# Designing an antibody Fv against a DUF3572 domain-containing protein

The target is a DUF3572 domain-containing protein, shown as a sequence that may be just one domain of it. The site is a mostly helical surface with adjoining loops, where charged and polar side chains lie among hydrophobic ones.

Target sequence: MPFSADRAEVLGLKALTWLAGNEELLPIFLGSSGASLSDLRDRVNDPEFLGAVLDFLLMDDSWVMAFCDHEGVPYPSLVEARATLPGGEQVHWT

Starting design: VH: QVQLVETGGGLVQPGGSLRLSCEASEITISDYDMTWVRQAPGKGLEWVSLITKRGRSVLSDSLKGRFTVSRDNSKNTMNLEMNSLRAGDTAVYYCARADSDVGFAADVWGQGTTVTVSS VL: AIQLTQSPSSLSASVGDRVTITCQATHDIEDSLNWYQQKPGKAPKLLIYDASNLHTGVPSRFSGSGFGTTFTFTISSLQPEDIATYFCHQNLVPPWIFGPGTKVEIK

Folding the sequences together gives this model.
Amino acid sequence: MPFSADRAEVLGLKALTWLAGNEELLPIFLGSSGASLSDLRDRVNDPEFLGAVLDFLLMDDSWVMAFCDHEGVPYPSLVEARATLPGGEQVHWT
Amino acid sequence: QVQLVETGGGLVQPGGSLRLSCEASEITISDYDMTWVRQAPGKGLEWVSLITKRGRSVLSDSLKGRFTVSRDNSKNTMNLEMNSLRAGDTAVYYCARADSDVGFAADVWGQGTTVTVSS
Amino acid sequence: AIQLTQSPSSLSASVGDRVTITCQATHDIEDSLNWYQQKPGKAPKLLIYDASNLHTGVPSRFSGSGFGTTFTFTISSLQPEDIATYFCHQNLVPPWIFGPGTKVEIK
């Protein structure tokens, strides 16, 4: 069944928190997304930003597995959460 | 005057449970990010959790699975459910507002409620 | 997680002295560093947010500076009511971290 918007935002926030503590991946995310360090704090309430965090993790299966194992959630959960957050219905077309 | 008041502290045995409440006055709690911070006797401040104004929560990794933070907008309260309590959870528990106007710093604090976990 | 250290852990100074406390972060947090005052038996009180901004109602003798990983907090002329423990706090990313505190006493 579809992921709720509430559940998708919670997973996005957990992904942001996990990513922010990851010394290897955080710089790669900032460089590839154009986000600044301050965005991590200032956009925590922005579902589009949380979607961008999930988009980043979804670029690599090993990153998805590492995050989902950390949170104890099924691996398909990230794809479902991304689809529920703003912009998710379009992300896979281009 | 914006005021936060914590309630629900008390003496509990190890393995026990408590539910803390933070009631806000003069503000609508759902307009702000809110945080729980604890302080063990004679120790520094330890962050417990954040609940965003959109209602999403993050907890300290060491407390995951034992604590849950929630918000009841109809009562204008934030709550902390504490389970499987240990001696190390003994502390004064503060709630605080994290206002974007002051860089999400904790600009308003409650007086704290004391949780004592003792056998 | 980002860790914070403070120095000194305690200090003793005379009324009117300039007091300086340093906070070090293990990672770049830009200016997401805040300072709190806590008196015994009381809740913390916000003094400085975003490294250098004085919170409303805080006396002008308090100030902060820094960017990145090194931050300073200054009381330009210590007053008797400034006896307290002072904590730095990073809030760039969860987990939010407080420094271990600096206890300031009058001597």

All structures and outcomes here are computed, and none has been tested in an experiment. Numbering runs sequentially along each chain and follows no antibody scheme. Binder residues are marked VH or VL, and unmarked residues belong to the target. Each mutant is built on and compared with the working design, the best so far.

## VH R54F, VL S32F and VL D50G

What happens to binding when the binder carries VH R54F, VL S32F and VL D50G? It probably deteriorates sharply.

The mutant cannot be placed reliably on the target. In the working design, VH R54 in CDR-H2 forms a salt bridge with E9 and rests against N45 and P47, while VL S32 hydrogen-bonds to R41 and VL D50 pairs with its charge. None of the new side chains can supply those polar interactions.

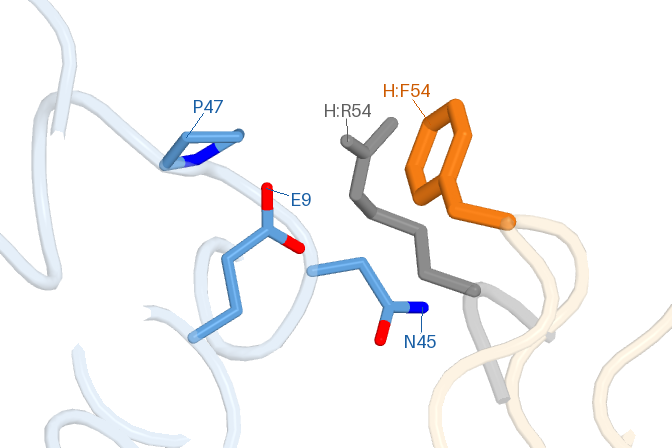
VH R54F near E9, N45 and P47, with the old side chain gray, the new one orange and target residues blue. Only one of the repeated predictions is pictured each time, with dashes for its possible hydrogen bonds; some don't hold up in repeat predictions, and the text doesn't count them.

## VH T52D, VH K53R and VL D28E

How does the mutant with VH T52D, VH K53R and VL D28E compare? It is predicted to bind far more weakly.

Originally, VH T52 hydrogen-bonds to N45, VH K53 lies against N45, and VL D28 in CDR-L1 contacts L37. A new charge beside N45 may be unwelcome, but without a dependable model of the complex the cause stays open.

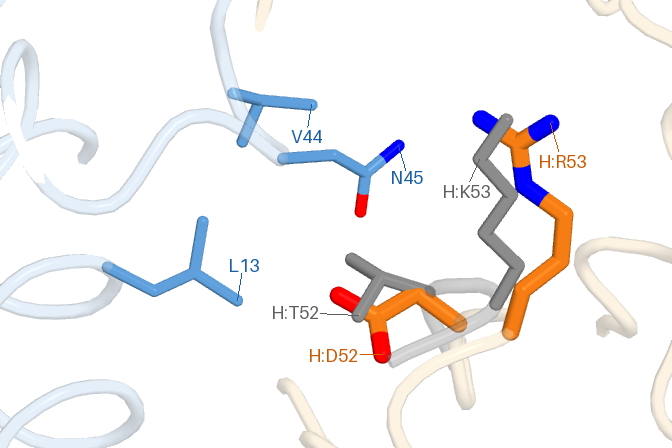
VH T52D and VH K53R near L13, V44 and N45.

## VH R56Y and VL L92F

Does the binder do better with VH R56Y and VL L92F? No, it is predicted to bind much worse.

VH R56 forms salt bridges with D6 and E9, and VL L92 in CDR-L3 sits against L37. No trustworthy binding arrangement emerges for the mutant. Tyrosine gives up the positive charge, and either ring could be an awkward fit.

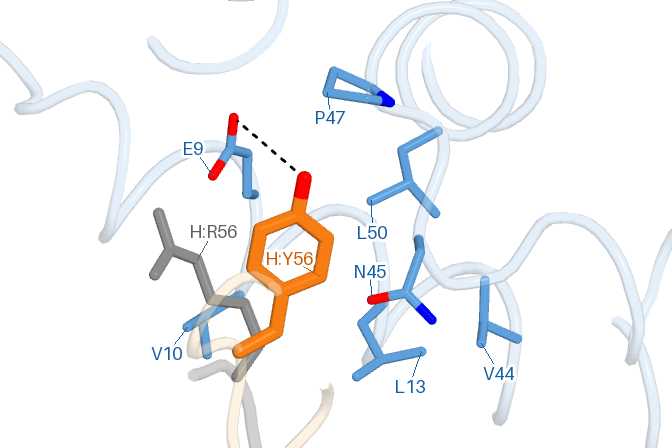
VH R56Y near E9, V10, L13 and N45.

## VH R54F, VL E30F and VL D50Y

Do VH R54F, VL E30F and VL D50Y reduce the hold on the target? Yes, the predicted hold is greatly reduced.

Aromatic rings remove the charges that pair VH R54 with E9 and VL D50 with R41. Phenylalanine might suit L37, which VL E30 contacts, but the mutant's placement is too uncertain to tell.

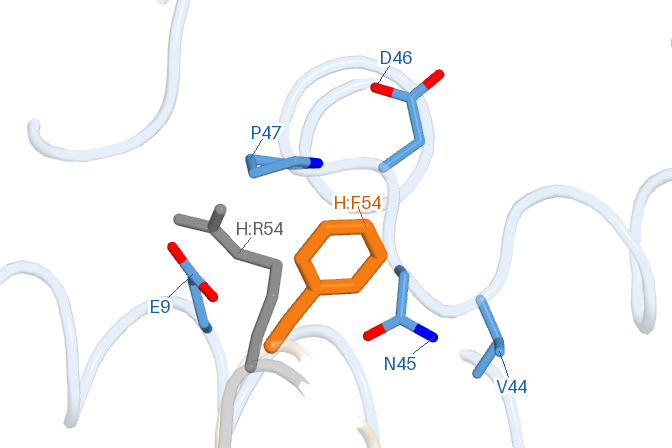
VH R54F near E9, N45 and P47, with the mutant laid onto the earlier design's pose.

## VH D33L and VH R56E

Is the mutant with VH D33L and VH R56E expected to keep, gain or lose binding? It is likely to lose binding.

VH D33 in CDR-H1 hydrogen-bonds to N45, whereas leucine only grazes it. VH E56 puts a negative charge beside D6 and E9, plausibly turning attraction into repulsion. VH T52 and the VH R54 backbone also lose their hydrogen bonds to N45, although the VH K53 backbone gains one.

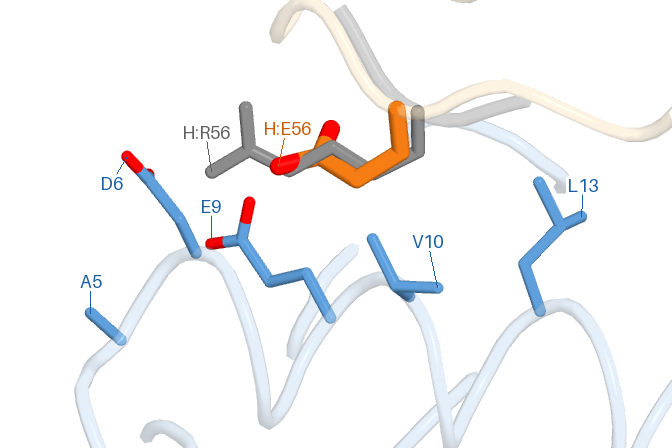
VH R56E near D6, E9 and V10.

## VH R54M and VH G103Y

What do VH R54M and VH G103Y do to binding? It probably deteriorates.

VH M54 keeps the backbone hydrogen bond to N45 but loses the E9 salt bridge and the P47 contact. In CDR-H3, VH Y103 leans on R41 without the backbone hydrogen bond that glycine makes. The added nonpolar contact apparently fails to repay these losses.

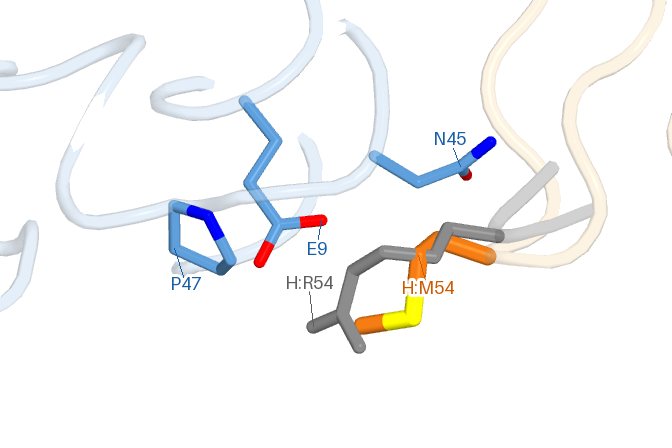
VH R54M near E9, N45 and P47.

## VH R54T, VH R56I and VL S32K

How does the mutant with VH R54T, VH R56I and VL S32K compare? It is predicted to bind far more weakly.

VH T54 hydrogen-bonds to N45 and VH I56 nestles against E9, V10 and L13, but the salt bridges to D6 and E9 vanish. VL K32 swaps a hydrogen bond to R41 for a nearby like charge. Poor charge matching at both patches probably outweighs a new hydrogen bond from VL N91 to R41.

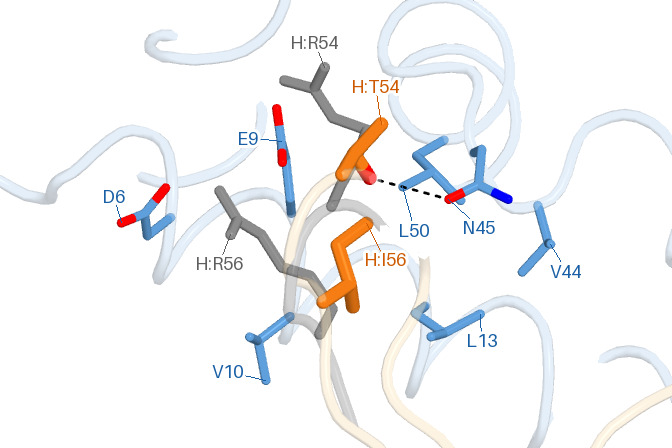
VH R54T and VH R56I near D6, E9, V10, L13 and N45.

## VH R54N, VL S32Q and VL D50Q

Is binding better with VH R54N, VL S32Q and VL D50Q? No, it is predicted to be much worse.

Amides can form hydrogen bonds, but cannot recreate the salt bridges from VH R54 to E9 and VL D50 to R41. The complex is not modelled convincingly, which hints that polarity alone is insufficient here.

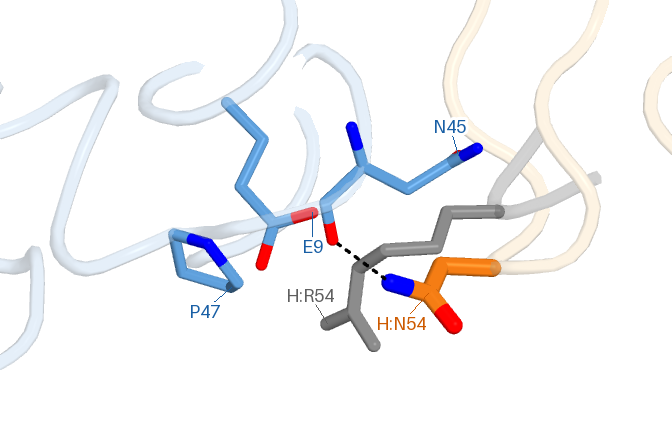
VH R54N near E9, N45 and P47.

## VH V58L, VH F104Y and VL L92I

Do VH V58L, VH F104Y and VL L92I loosen the hold? No, the predicted hold becomes firmer, and this mutant becomes the working design.

VH Y104 still lies against R41, and VL I92 against L37. VH L58 trades valine's contact with L13 for light contact around K14 and T17. These conservative replacements preserve the charge pairs, but the contacts do not explain the gain or single out its source.

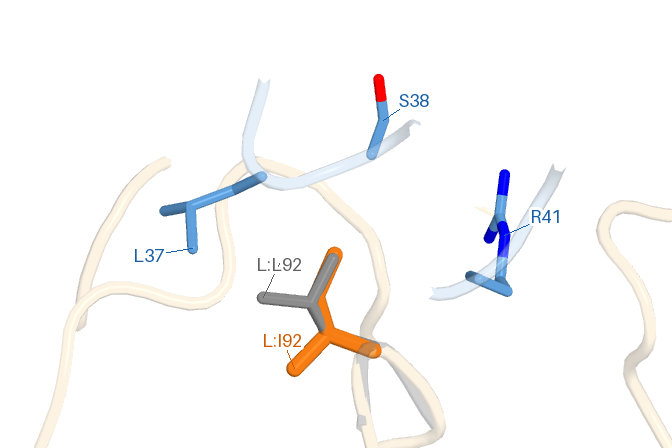
VL L92I near L37, S38 and R41.

## VH R54K, VH S57I and VL D50M

Should the mutant with VH R54K, VH S57I and VL D50M keep, gain or lose binding? It is likely to lose binding.

VH K54 hydrogen-bonds to the N45 backbone but, though positive, no longer pairs with E9. VH I57 loses serine's faint contact with V10. VL M50 gives up the R41 salt bridge, and the VH G103 backbone bond to R41 goes too. New links to R41 from VL D31 and the VL I92 backbone seem not to compensate.

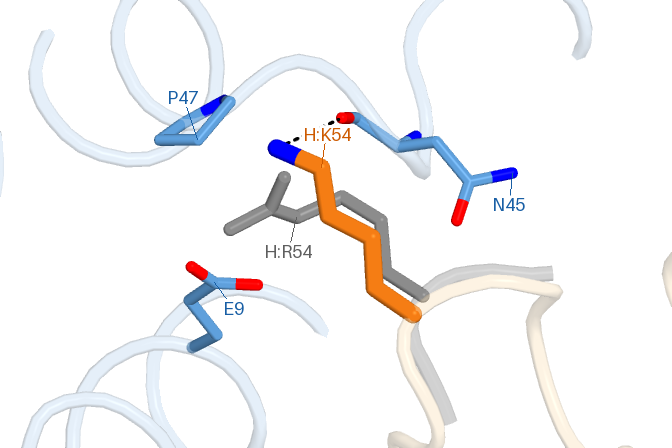
VH R54K near E9, N45 and P47.

## VH K53A and VH R56K

What happens to binding with VH K53A and VH R56K? It probably improves, and both replacements join the working design.

VH A53 keeps the backbone hydrogen bond to N45, so the long side chain looks dispensable. VH K56 retains the salt bridge to D6, though not to E9, against which VH R54 now rests. The framework residue VH K64 also leaves the like-charged K14. Either replacement could account for the gain.

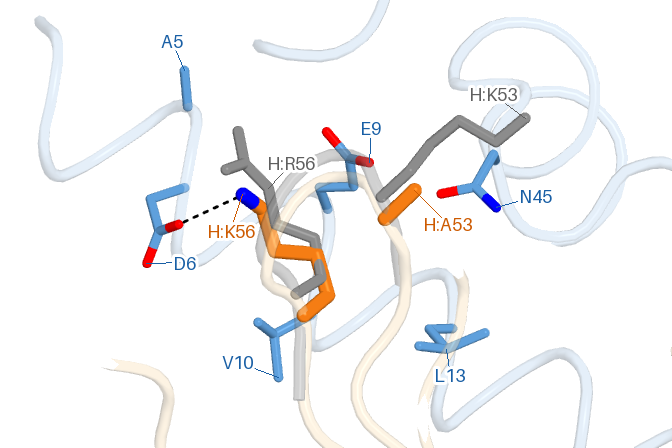
VH K53A and VH R56K near D6, E9, V10 and N45.

## VH D33S, VH G103E and VL D28F

How does the mutant with VH D33S, VH G103E and VL D28F compare? It is predicted to bind far more weakly.

VH S33 loses the hydrogen bond to N45. VH E103 gains a salt bridge with R41 but also approaches the negative D42. VL F28 keeps the L37 contact, while VL P94 leaves T17. The lost bond and the repulsion may outweigh the gains, which include VH K56 pairing with E9.

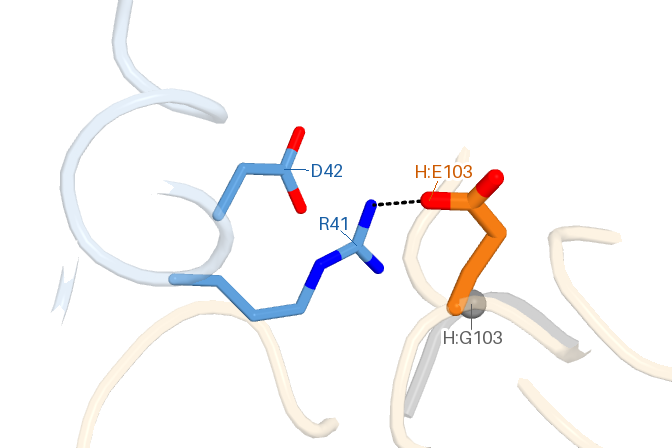
VH G103E near R41 and D42.

## VH A53T and VH Y104N

Does the binder do better with VH A53T and VH Y104N? No, it is predicted to bind much worse.

VH T53 still hydrogen-bonds to N45, but VH N104 only brushes R41, and VH K64 moves back near K14. An aromatic ring offers arginine a broad surface, so its removal is a plausible cause.

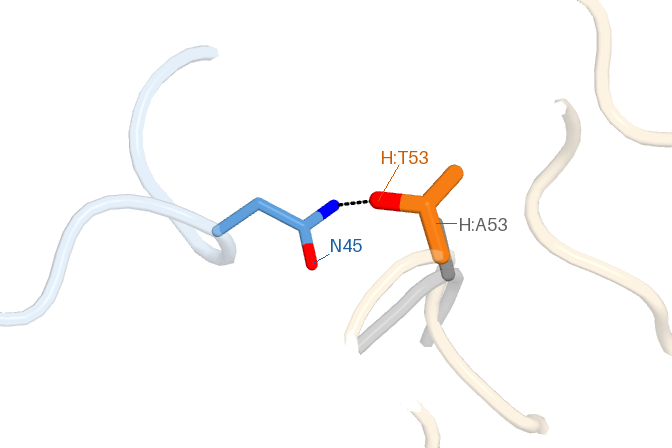
VH A53T beside N45.

## VH T52E, VH K56E and VH Y104I

Do VH T52E, VH K56E and VH Y104I reduce the hold? Yes, the predicted hold is greatly reduced.

The replacements add a charge where VH T52 skims L13, V44 and N45, reverse the charge facing D6, and remove the ring beside R41. Any of these could contribute, and no reliable complex is available to separate them.

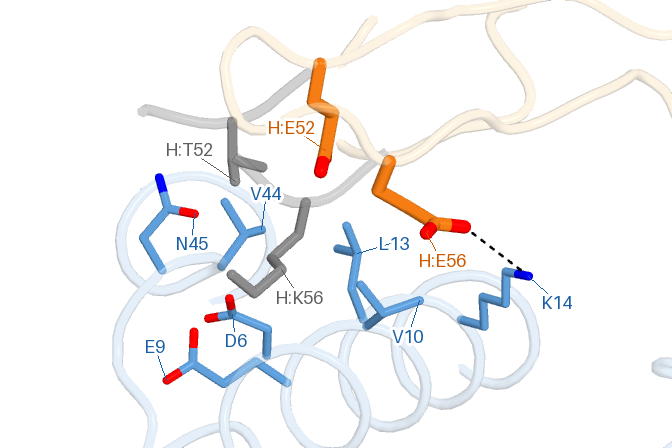
VH T52E and VH K56E near D6, E9, L13 and N45.

## VH G103S, VH A106I and VL I92L

Is the mutant with VH G103S, VH A106I and VL I92L expected to keep, gain or lose binding? It is likely to gain binding, and all three replacements are carried forward.

VL L92, the starting residue restored, keeps the L37 contact and adds a hydrogen bond between its backbone and that of R41. VH S103 loses glycine's bond to R41, VH 106 has no lasting target contact before or after, and VH K64 nears K14. The contacts give no clear reason for the net gain.

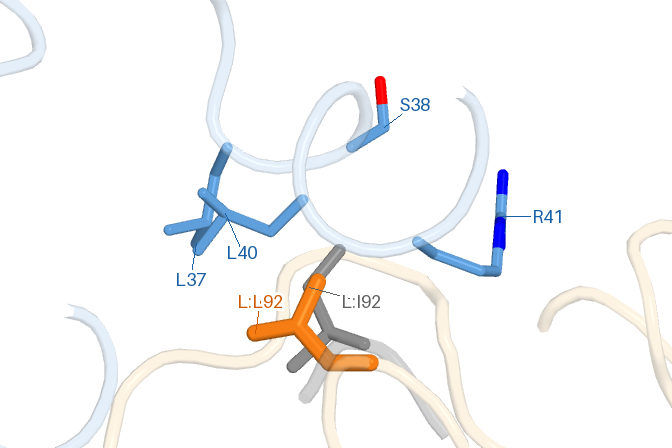
VL I92L near L37, L40 and R41.

## VH L58Y and VH S103D

What do VH L58Y and VH S103D do to binding? It probably deteriorates sharply.

In the working design, VH L58 lightly contacts L13, K14 and T17, and VH S103 just reaches R41. Tyrosine may crowd the helix and aspartate may repel D42, but the mutant's placement is too uncertain to confirm either.

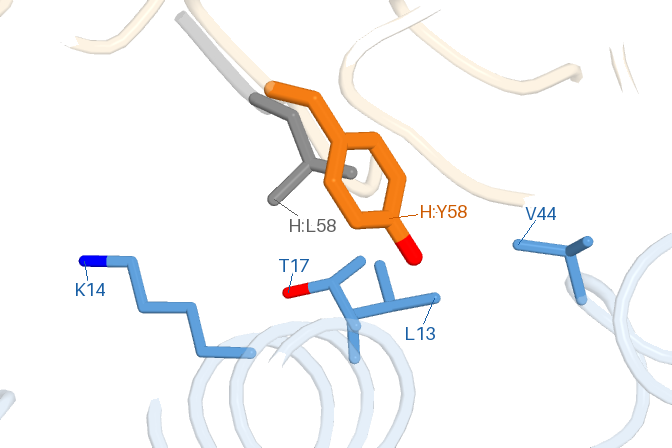
VH L58Y near L13, K14 and T17, with the mutant laid onto the earlier design's pose.

## VH D33I, VH S103W and VL D28N

How does the mutant with VH D33I, VH S103W and VL D28N compare? It is predicted to bind far more weakly.

VH W103 spreads over R41 and D42, and VL N28 makes fuller contact with L37, yet VH I33 loses the hydrogen bond to N45. That loss, or a bulky ring covering charged groups, could cost more than the extra contact provides.

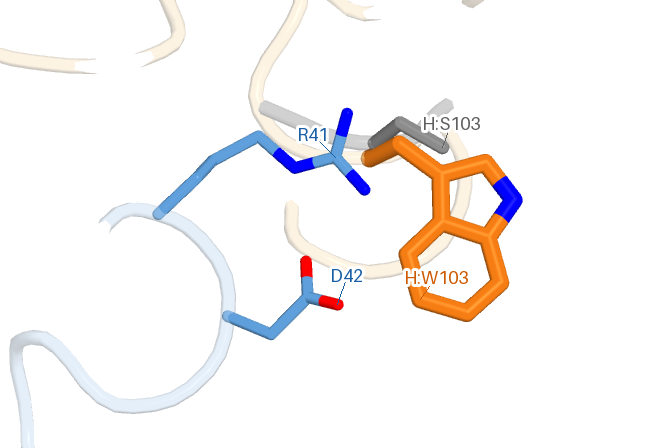
VH S103W near R41 and D42.

## VL D28S and VL L92P

Is binding better with VL D28S and VL L92P? No, it is predicted to be worse.

VL S28, like the aspartate, hardly reaches L37. VL P92 keeps the backbone bond to R41 but no longer rests against L37. Losing this hydrophobic contact may explain the decline, despite added contacts from VH S103, VH Y104 and VL V93.

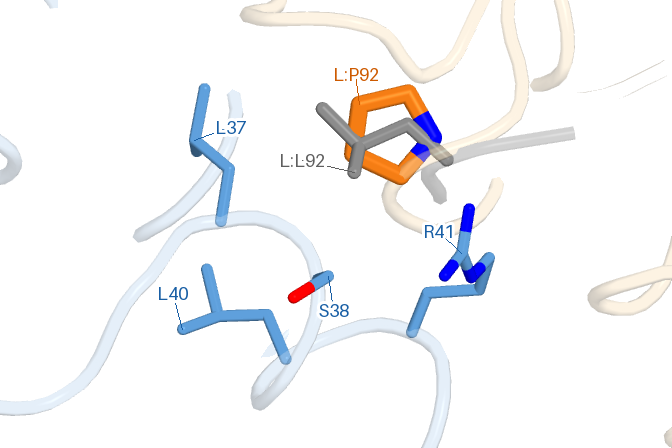
VL L92P near L37, L40 and R41.

## The final design

The best design carries VH K53A, VH R56K, VH V58L, VH G103S, VH F104Y and VH A106I, with VL back at its starting sequence. It is predicted to bind far better than the start, and its interface is modelled with confidence.

Final sequences: VH: QVQLVETGGGLVQPGGSLRLSCEASEITISDYDMTWVRQAPGKGLEWVSLITARGKSLLSDSLKGRFTVSRDNSKNTMNLEMNSLRAGDTAVYYCARADSDVSYAIDVWGQGTTVTVSS VL: AIQLTQSPSSLSASVGDRVTITCQATHDIEDSLNWYQQKPGKAPKLLIYDASNLHTGVPSRFSGSGFGTTFTFTISSLQPEDIATYFCHQNLVPPWIFGPGTKVEIK

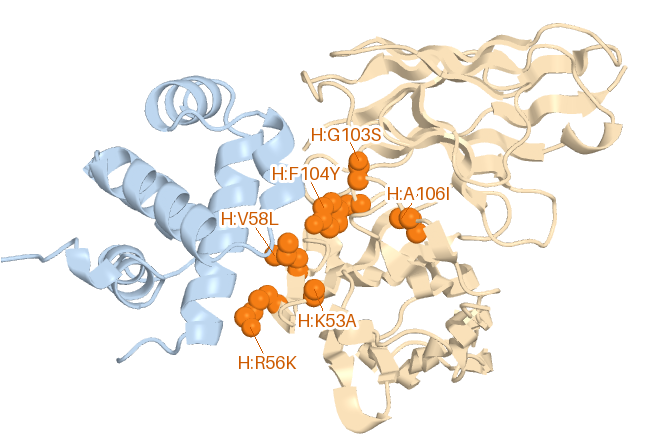
The final complex, with the target pale blue, the binder pale orange and side chains that differ from the start as orange spheres.

## What this target wants from a binder

No replacement is tested alone, so these preferences are inferred from combinations. Facing the acidic D6 and E9, the predictions favor arginine at VH 54 and a positive side chain at VH 56, where the best design has lysine. Around N45, they favor hydrogen bonds from VH D33, VH T52 and the CDR-H2 backbone, with alanine sufficient at VH 53.

At R41, the favored partners are the negative VL D50, the small polar VL S32 and an aromatic ring at VH 104. An aliphatic side chain at VL 92, leucine or isoleucine, suits L37. VL H27 against E23, VL V93 against A20 and VL P94 against T17 also contribute contacts, but are never varied.

The predictions argue against acids at VH 52 or VH 56, a positive charge at VL 32, and bulky or acidic side chains at VH 103. Above all, they favor keeping the charge pairs and the hydrogen bonds to N45 over trading them for more hydrophobic contact.